# Side-chain substitutions in a minibinder against a SnoaL-like polyketide cyclase

The surface that this minibinder covers on its target, a bacterial SnoaL-like polyketide cyclase, is largely hydrophobic. Leucines and phenylalanines lie among proline-bearing loops, with polar side chains on a neighbouring helix.

Target sequence: METMQQITDYQRVWSDGLNRGDVSTADEAFAPDCTIHFIGLPEPVRGVEAWKQLVAGFLTAFPDMHFTMDEGIVSGDRVAWRWHARGTHMGPLGPLPATGRAVSIWGLIVDHVVDGRVVERWEQFDQTGMLQQLGVQ

Starting binder, 79 residues: MPSEEEKAKIQAVANEVLREVLSSGVDQFWAQILYEVKFLNGRDAEKTIEDYRENQDPELADKLEKFLKKLEARLAELA

Predicted complex (target, then binder):
Amino acid sequence: METMQQITDYQRVWSDGLNRGDVSTADEAFAPDCTIHFIGLPEPVRGVEAWKQLVAGFLTAFPDMHFTMDEGIVSGDRVAWRWHARGTHMGPLGPLPATGRAVSIWGLIVDHVVDGRVVERWEQFDQTGMLQQLGVQ
Amino acid sequence: MPSEEEKAKIQAVANEVLREVLSSGVDQFWAQILYEVKFLNGRDAEKTIEDYRENQDPELADKLEKFLKKLEARLAELA
């Protein structure tokens, strides 16, 4: 029987990579054909390469972003996460130019995990709160 | 500033247009940022797209411009 740490190791690997600016750890933490849903948007991100592209764009916007996994709850092959992150908006966030403002955000994740890798993720974070902190009102 | 009811109606239309114009979740993620800037907070999205095209990612800028134009047209039909 796997320990809670063994079942959740994928996220530690992923988060540690993110906190050093490295998205390539996604290849260890996510299945190549994974699906990542942002709740409220009609189309998910499909595939680990697209996921890395999106996250790299986020890290360009916040090169000092630091992610903390606050709580993990395991049920069978599912893991729920509550997390927070802090960073400074020093690069473009998609079409939004750098504002120089600090943000503190939080989010929730549910993962379907197979063979130590995410095959499907549902995520929501406080995007409206992030944009408000950045001065987009 | 739009009321909460108006924001909900505009978001529903935006989701229809996202499904029609952008087949990628990555593109939809960035389009949602643009949508919030333009339609919920009243900022000039057209200049933002042009600056982005010139300095960052012309392919994404073209997709975002297509999304914006389609959304504006759809909202005008509802007026």

The binder's second helix supplies most of the interface. Its first helix meets target Pro42, while its third and fourth reach the loop around target Pro95. Nothing here has been assayed, so all structures and effects on binding are a model's predictions.

Each candidate is built from and compared with the reference, the best design so far. Substitutions carry forward only when a candidate becomes the new reference.

## Phe29Met

Predicted affinity after Phe29Met stands about level with that of the reference, the starting binder. On helix 2, Phe29 lies against target Phe38, Leu54 and Phe125. Methionine gives up Phe125 but reaches target Leu41 and Phe58, suggesting that a flexible hydrophobic chain can stand in for the ring. Phe29 stays.

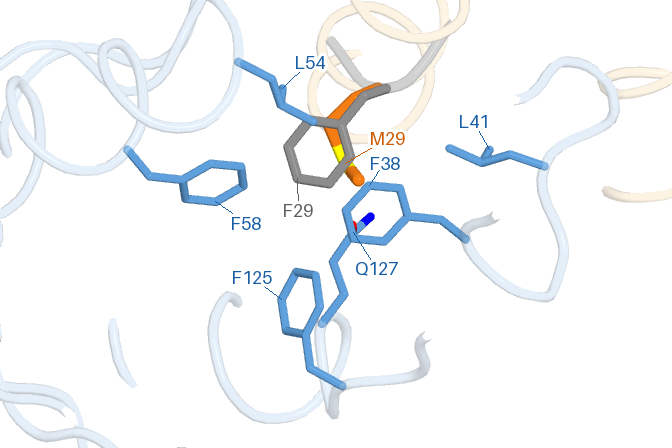
Phe29Met near target Phe38, Leu54 and Phe125, with the old side chain gray, the new one orange and target residues blue. Only one of the repeated predictions is pictured each time, with dashes for its possible hydrogen bonds; some don't hold up in repeat predictions, and the text doesn't count them.

## Phe29Ile and Arg43Gln

The binder with Phe29Ile and Arg43Gln is predicted to roughly match the reference. Isoleucine keeps target Phe38 and Leu54 but loses Phe125. Glutamine, like arginine, hydrogen-bonds to the backbone of target Gly135 and touches Val136. Both preserve much of the original chemistry, and neither is kept.

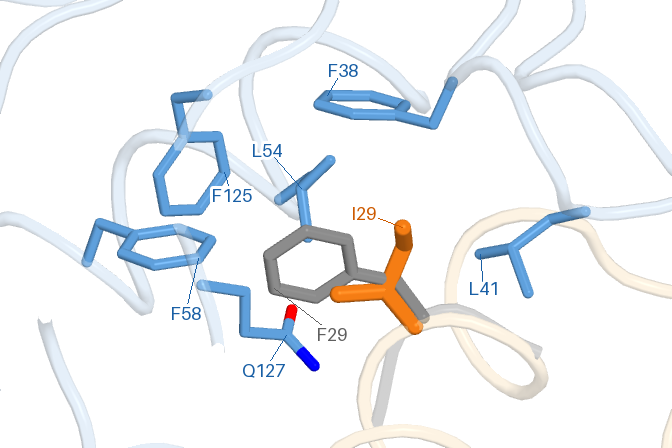
Phe29Ile beside target Phe38, Leu54 and Phe125.

## Gly25Phe and Asn41Tyr

In the model, Gly25Phe with Asn41Tyr seems to diminish affinity greatly. Binder Gly25 forms a backbone hydrogen bond with target Pro44, and binder Asn41 touches target Val136 and Gln137. The candidate cannot be placed reliably on the target. A ring may obstruct the close approach that glycine allows, though either substitution could be responsible.

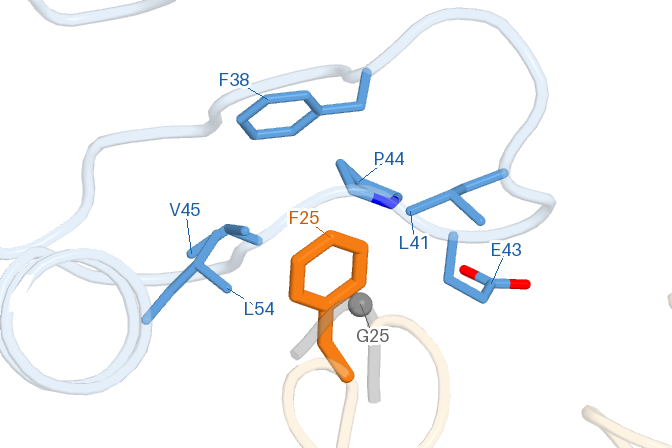
Gly25Phe beside target Glu43, Pro44 and Val45.

## Trp30Val and Tyr52Thr

The computed affinity conferred by Trp30Val and Tyr52Thr trails that of the reference by far. Binder Trp30 rests on target Gly57, Leu93 and Gly94, and binder Tyr52 on target Gly94 and Pro95. Glycines leave backbone exposed for flat rings to cover, which short, branched side chains probably do poorly. No dependable complex emerges.

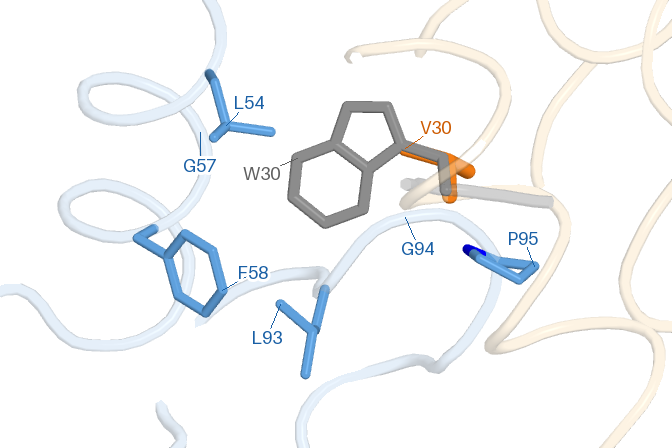
Trp30Val near target Gly57, Leu93 and Gly94.

## Trp30Ala

For the Trp30Ala candidate, the predicted strength of binding shrinks sharply, and its position on the target becomes uncertain. Binder Tyr52 is intact here, so removing the indole alone suffices for a large loss. A methyl group presumably cannot span target Gly57 and Leu93.

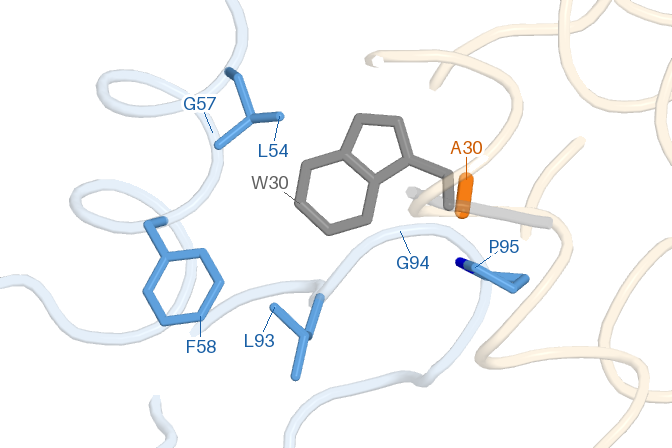
Trp30Ala near target Gly57, Leu93 and Gly94.

## Leu40Phe and Arg43Asn

Modelled affinity after Leu40Phe and Arg43Asn stands far above that of the reference. Neither leucine nor phenylalanine at binder position 40 contacts the target consistently. Asparagine loses arginine's hydrogen bond to target Gly135 and only grazes Val136. The contacts therefore do not explain the gain, and neither substitution can be credited alone. This candidate becomes the reference.

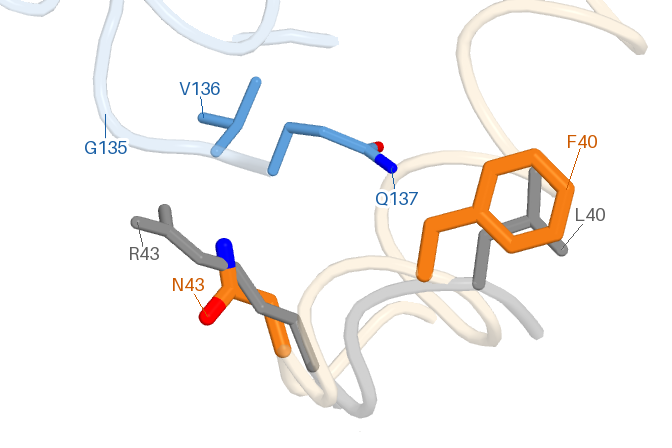
Arg43Asn and Leu40Phe, with target Gly135, Val136 and Gln137.

## Glu36Val

The binder with Glu36Val is expected to underperform the reference. Both side chains touch target Leu131, so the contacts offer no clear cause. In the starting complex the glutamate hydrogen-bonds to target Gln127, hinting that a polar group suits this spot.

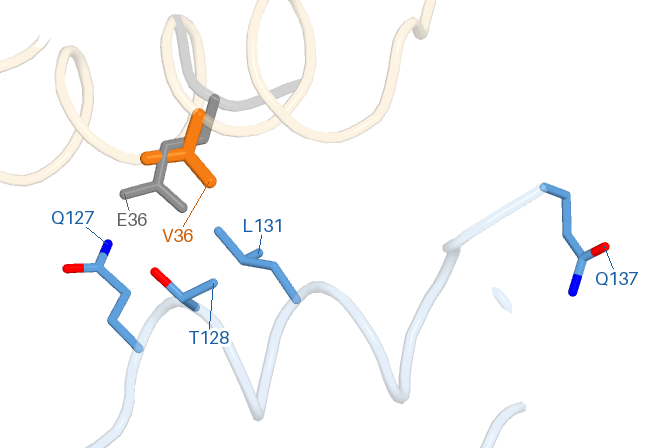
Glu36Val beside target Gln127, Thr128 and Leu131.

## Leu18Phe

Leu18Phe seems to diminish predicted affinity severely. On helix 1, leucine lies against target Pro42. Phenylalanine also reaches target Leu41, but binder Phe29 loses its own contact with that leucine. The new ring may thus disturb its neighbour's packing, and an added contact need not be a net gain.

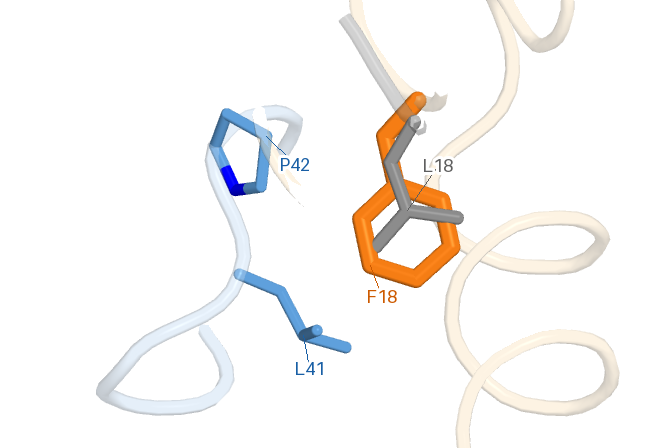
Leu18Phe beside target Leu41 and Pro42.

## Asn41Phe

The modelled affinity conferred by Asn41Phe exceeds that of the reference. At the end of helix 2, asparagine touches only target Val136, whereas phenylalanine also covers Thr128, Leu131, Gln132 and Gln137. Binder Glu36 gains contact with target Thr128 too. The ring probably buries nonpolar surface beyond the reach of a small amide. Phe41 joins the reference.

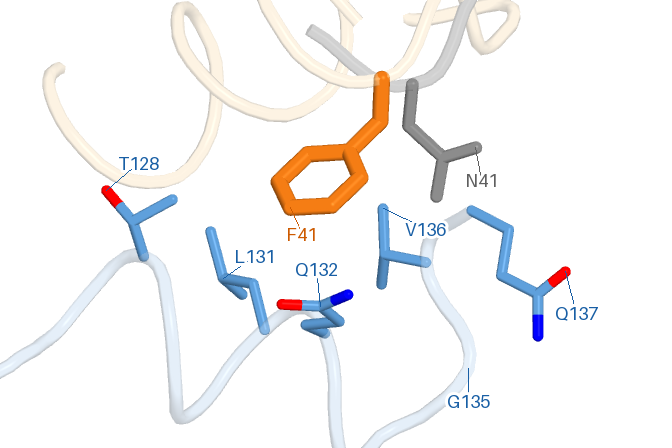
Asn41Phe among target Thr128, Leu131, Gln132 and Val136.

## Phe29Gly

With Phe29Gly, the computed strength of binding shrinks drastically, leaving no trustworthy binding geometry. In the reference, the ring sits among target Phe38, Leu41, Leu54, Phe58 and Phe125. Unlike methionine or isoleucine, glycine would leave this hydrophobic pocket empty, and it may also loosen helix 2.

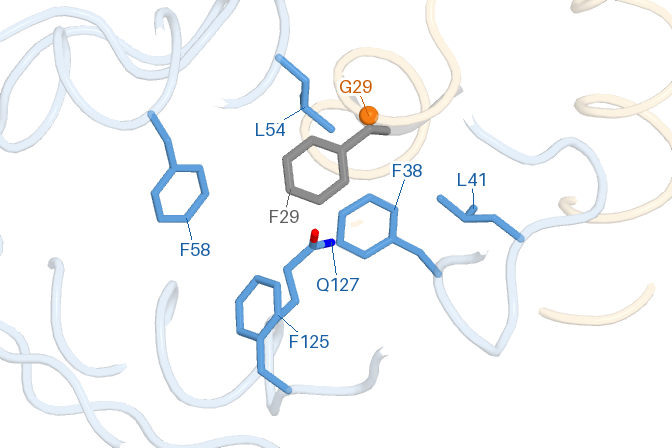
Phe29Gly laid onto the earlier design's pose, near target Phe38, Leu54 and Phe125.

## Ile33Val and Phe41Leu

Predicted affinity after Ile33Val and Phe41Leu falls far below that of the reference. Binder residue 33 trades target Leu93 and Gln127 for Leu96, while binder residue 41 loses target Thr128 and Val136. Binder Trp30 also shifts from target Gly57 to Phe58. The smaller side chains may loosen the fit, but their shares cannot be separated.

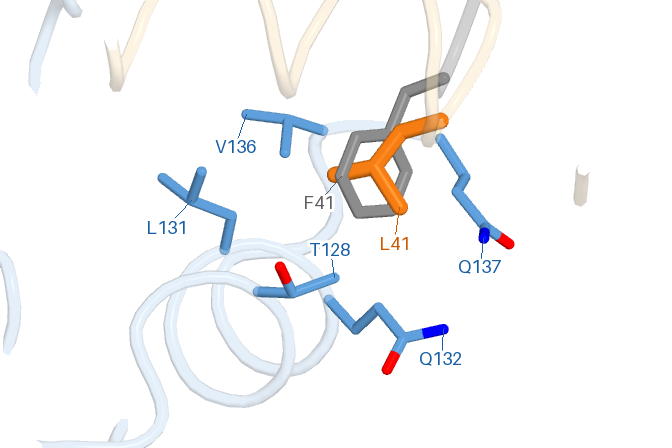
Phe41Leu near target Thr128, Leu131 and Val136.

## Gly25Val and Tyr52Ile

The binder with Gly25Val and Tyr52Ile is predicted to underperform the reference badly, and its placement is unresolved. Binder Gly25 skims target Glu43, Pro44 and Val45, where valine may not fit. Isoleucine meanwhile removes the ring covering target Gly94 and Pro95, so either change could contribute.

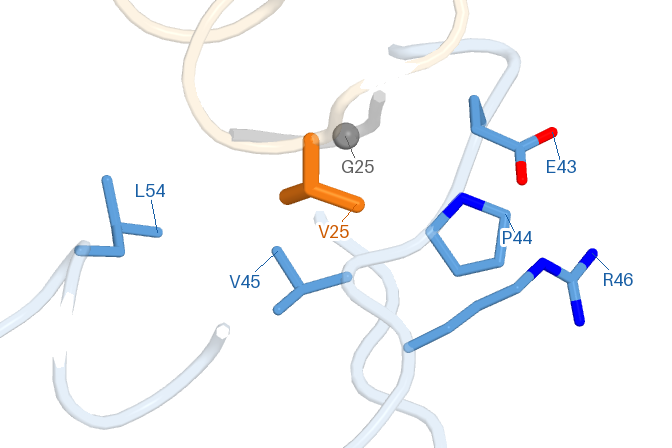
Gly25Val laid onto the earlier design's pose, beside target Glu43, Pro44 and Val45.

## Gln11Arg

Gln11Arg seems to enhance affinity in the model. Glutamine on helix 1 has no lasting target contact, whereas arginine hydrogen-bonds to target Thr128, plausibly thanks to its longer reach. Target Gln127 also switches its hydrogen bond from binder Glu36 to binder Gln32. Arg11 is carried into the reference.

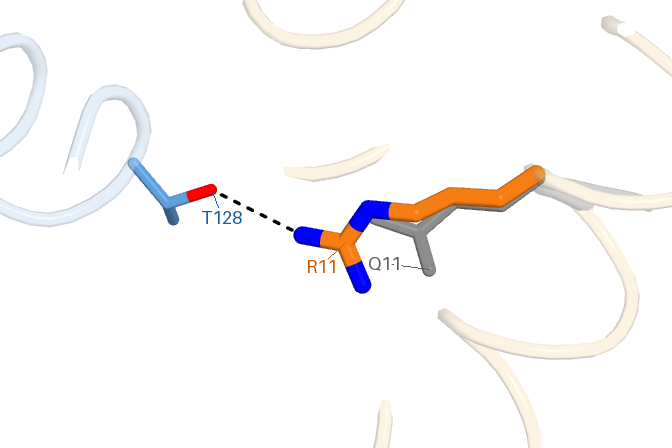
Gln11Arg beside target Thr128.

## Ile33Phe

The expected affinity with Ile33Phe trails that of the reference. The ring keeps target Leu93 and Leu96 and adds Gln127 and Met130. However, binder Trp30 loses target Leu54, binder Thr48 loses target Pro95, and binder Gln32 no longer hydrogen-bonds to target Gln127. The extra bulk appears to unsettle the surrounding interface.

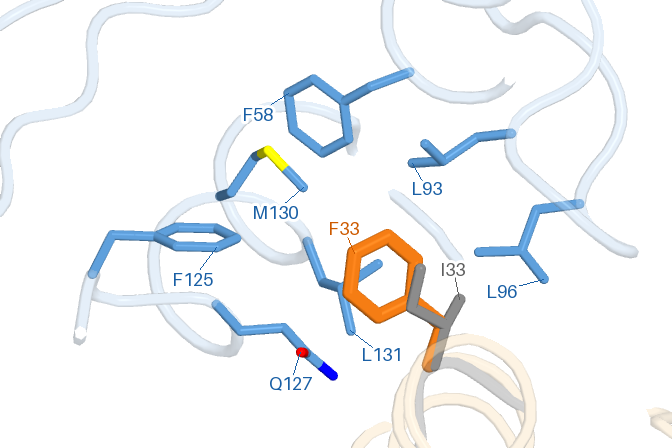
Ile33Phe among target Leu93, Leu96, Gln127 and Met130.

## Phe41Val and Asn43Leu

For the candidate with Phe41Val and Asn43Leu, modelled binding strength shrinks steeply. Valine touches target Leu131 and Gly135 but gives up Thr128, Gln132 and Val136. Leucine cannot form asparagine's hydrogen bond to the backbone of target Gln137 and merely brushes Leu96. Both the lost packing and the lost bond may matter.

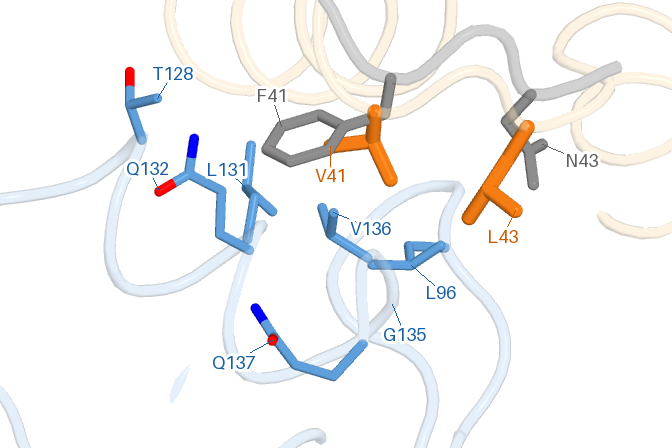
Phe41Val and Asn43Leu near target Leu131, Val136 and Gln137.

## Val37Arg and Tyr52Ile

Computed affinity after Val37Arg and Tyr52Ile stands below that of the reference. Arginine keeps target Val136, exchanges Leu131 for Leu96 and hydrogen-bonds to the Pro95 backbone. Isoleucine keeps target Pro95 but loses Gly94. A charge among hydrophobic residues, the missing ring, or both may outweigh the new bond.

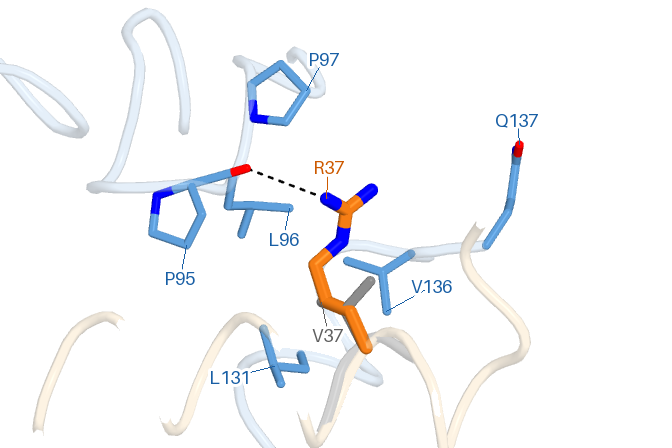
Val37Arg near target Pro95, Leu96 and Val136.

## Val37Ala and Leu64Ile

The binder with Val37Ala and Leu64Ile is predicted to outbind the reference. Alanine touches target Leu96 instead of Leu131 and Val136, while isoleucine on helix 4 retains only a faint contact with target Pro95. This lighter packing does not readily explain the gain, though the helices may settle more comfortably. Both substitutions enter the reference.

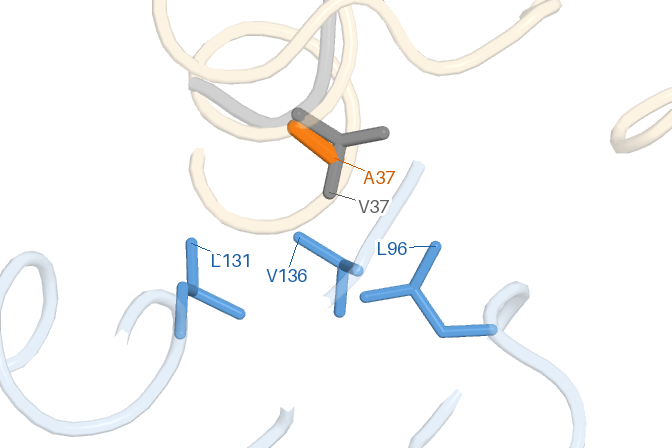
Val37Ala near target Leu96, Leu131 and Val136.

## Arg11Ala

With Arg11Ala, the predicted strength of binding shrinks greatly. Alanine loses the hydrogen bond to target Thr128. Binder Ala37 gains target Val136 and binder Thr48 gains target Leu96, apparently without compensating. Since glutamine also fares worse than arginine, this position seems to favor a long hydrogen-bond donor.

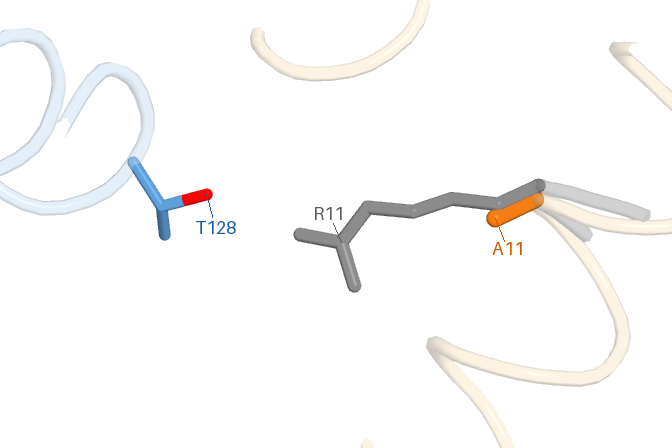
Arg11Ala beside target Thr128.

## What the target wants from a binder

The best design overall carries Gln11Arg, Val37Ala, Leu40Phe, Asn41Phe, Arg43Asn and Leu64Ile. Its interface is modelled with confidence, and its predicted binding far exceeds that of the starting binder.

Final sequence: MPSEEEKAKIRAVANEVLREVLSSGVDQFWAQILYEAKFFFGNDAEKTIEDYRENQDPELADKIEKFLKKLEARLAELA

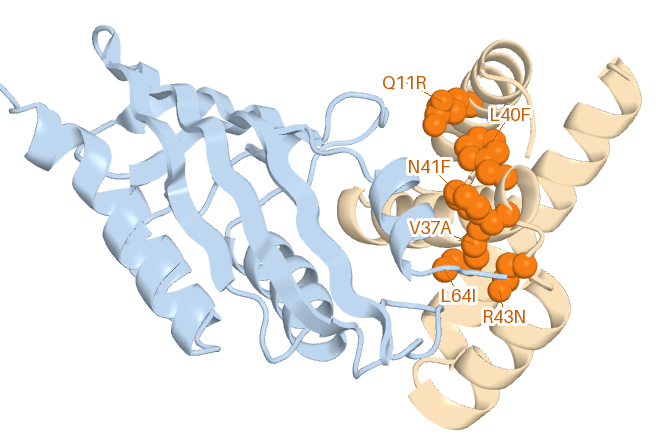
The whole final complex, with the target pale blue, the binder pale orange and side chains that differ from the start as orange spheres.

The predictions favor hydrophobic anchors along binder helix 2. Position 29 needs a substantial nonpolar side chain against target Phe38 and Leu54, with phenylalanine, methionine and isoleucine performing similarly. Position 30 favors tryptophan across target Gly57 and Gly94, and position 41 favors phenylalanine against target Leu131 and Val136.

Around these anchors, the predictions favor polar partners for target Thr128, namely binder Arg11 and Glu36. Binder Phe40 with Asn43, and Ala37 with Ile64, are supported only as pairs. Keeping binder Gly25 and Tyr52 looks prudent, although neither is changed alone.

The changes to avoid are stripping the anchors down to small side chains and placing phenylalanine at binder position 18 or 33, where its new contacts come at the expense of existing ones.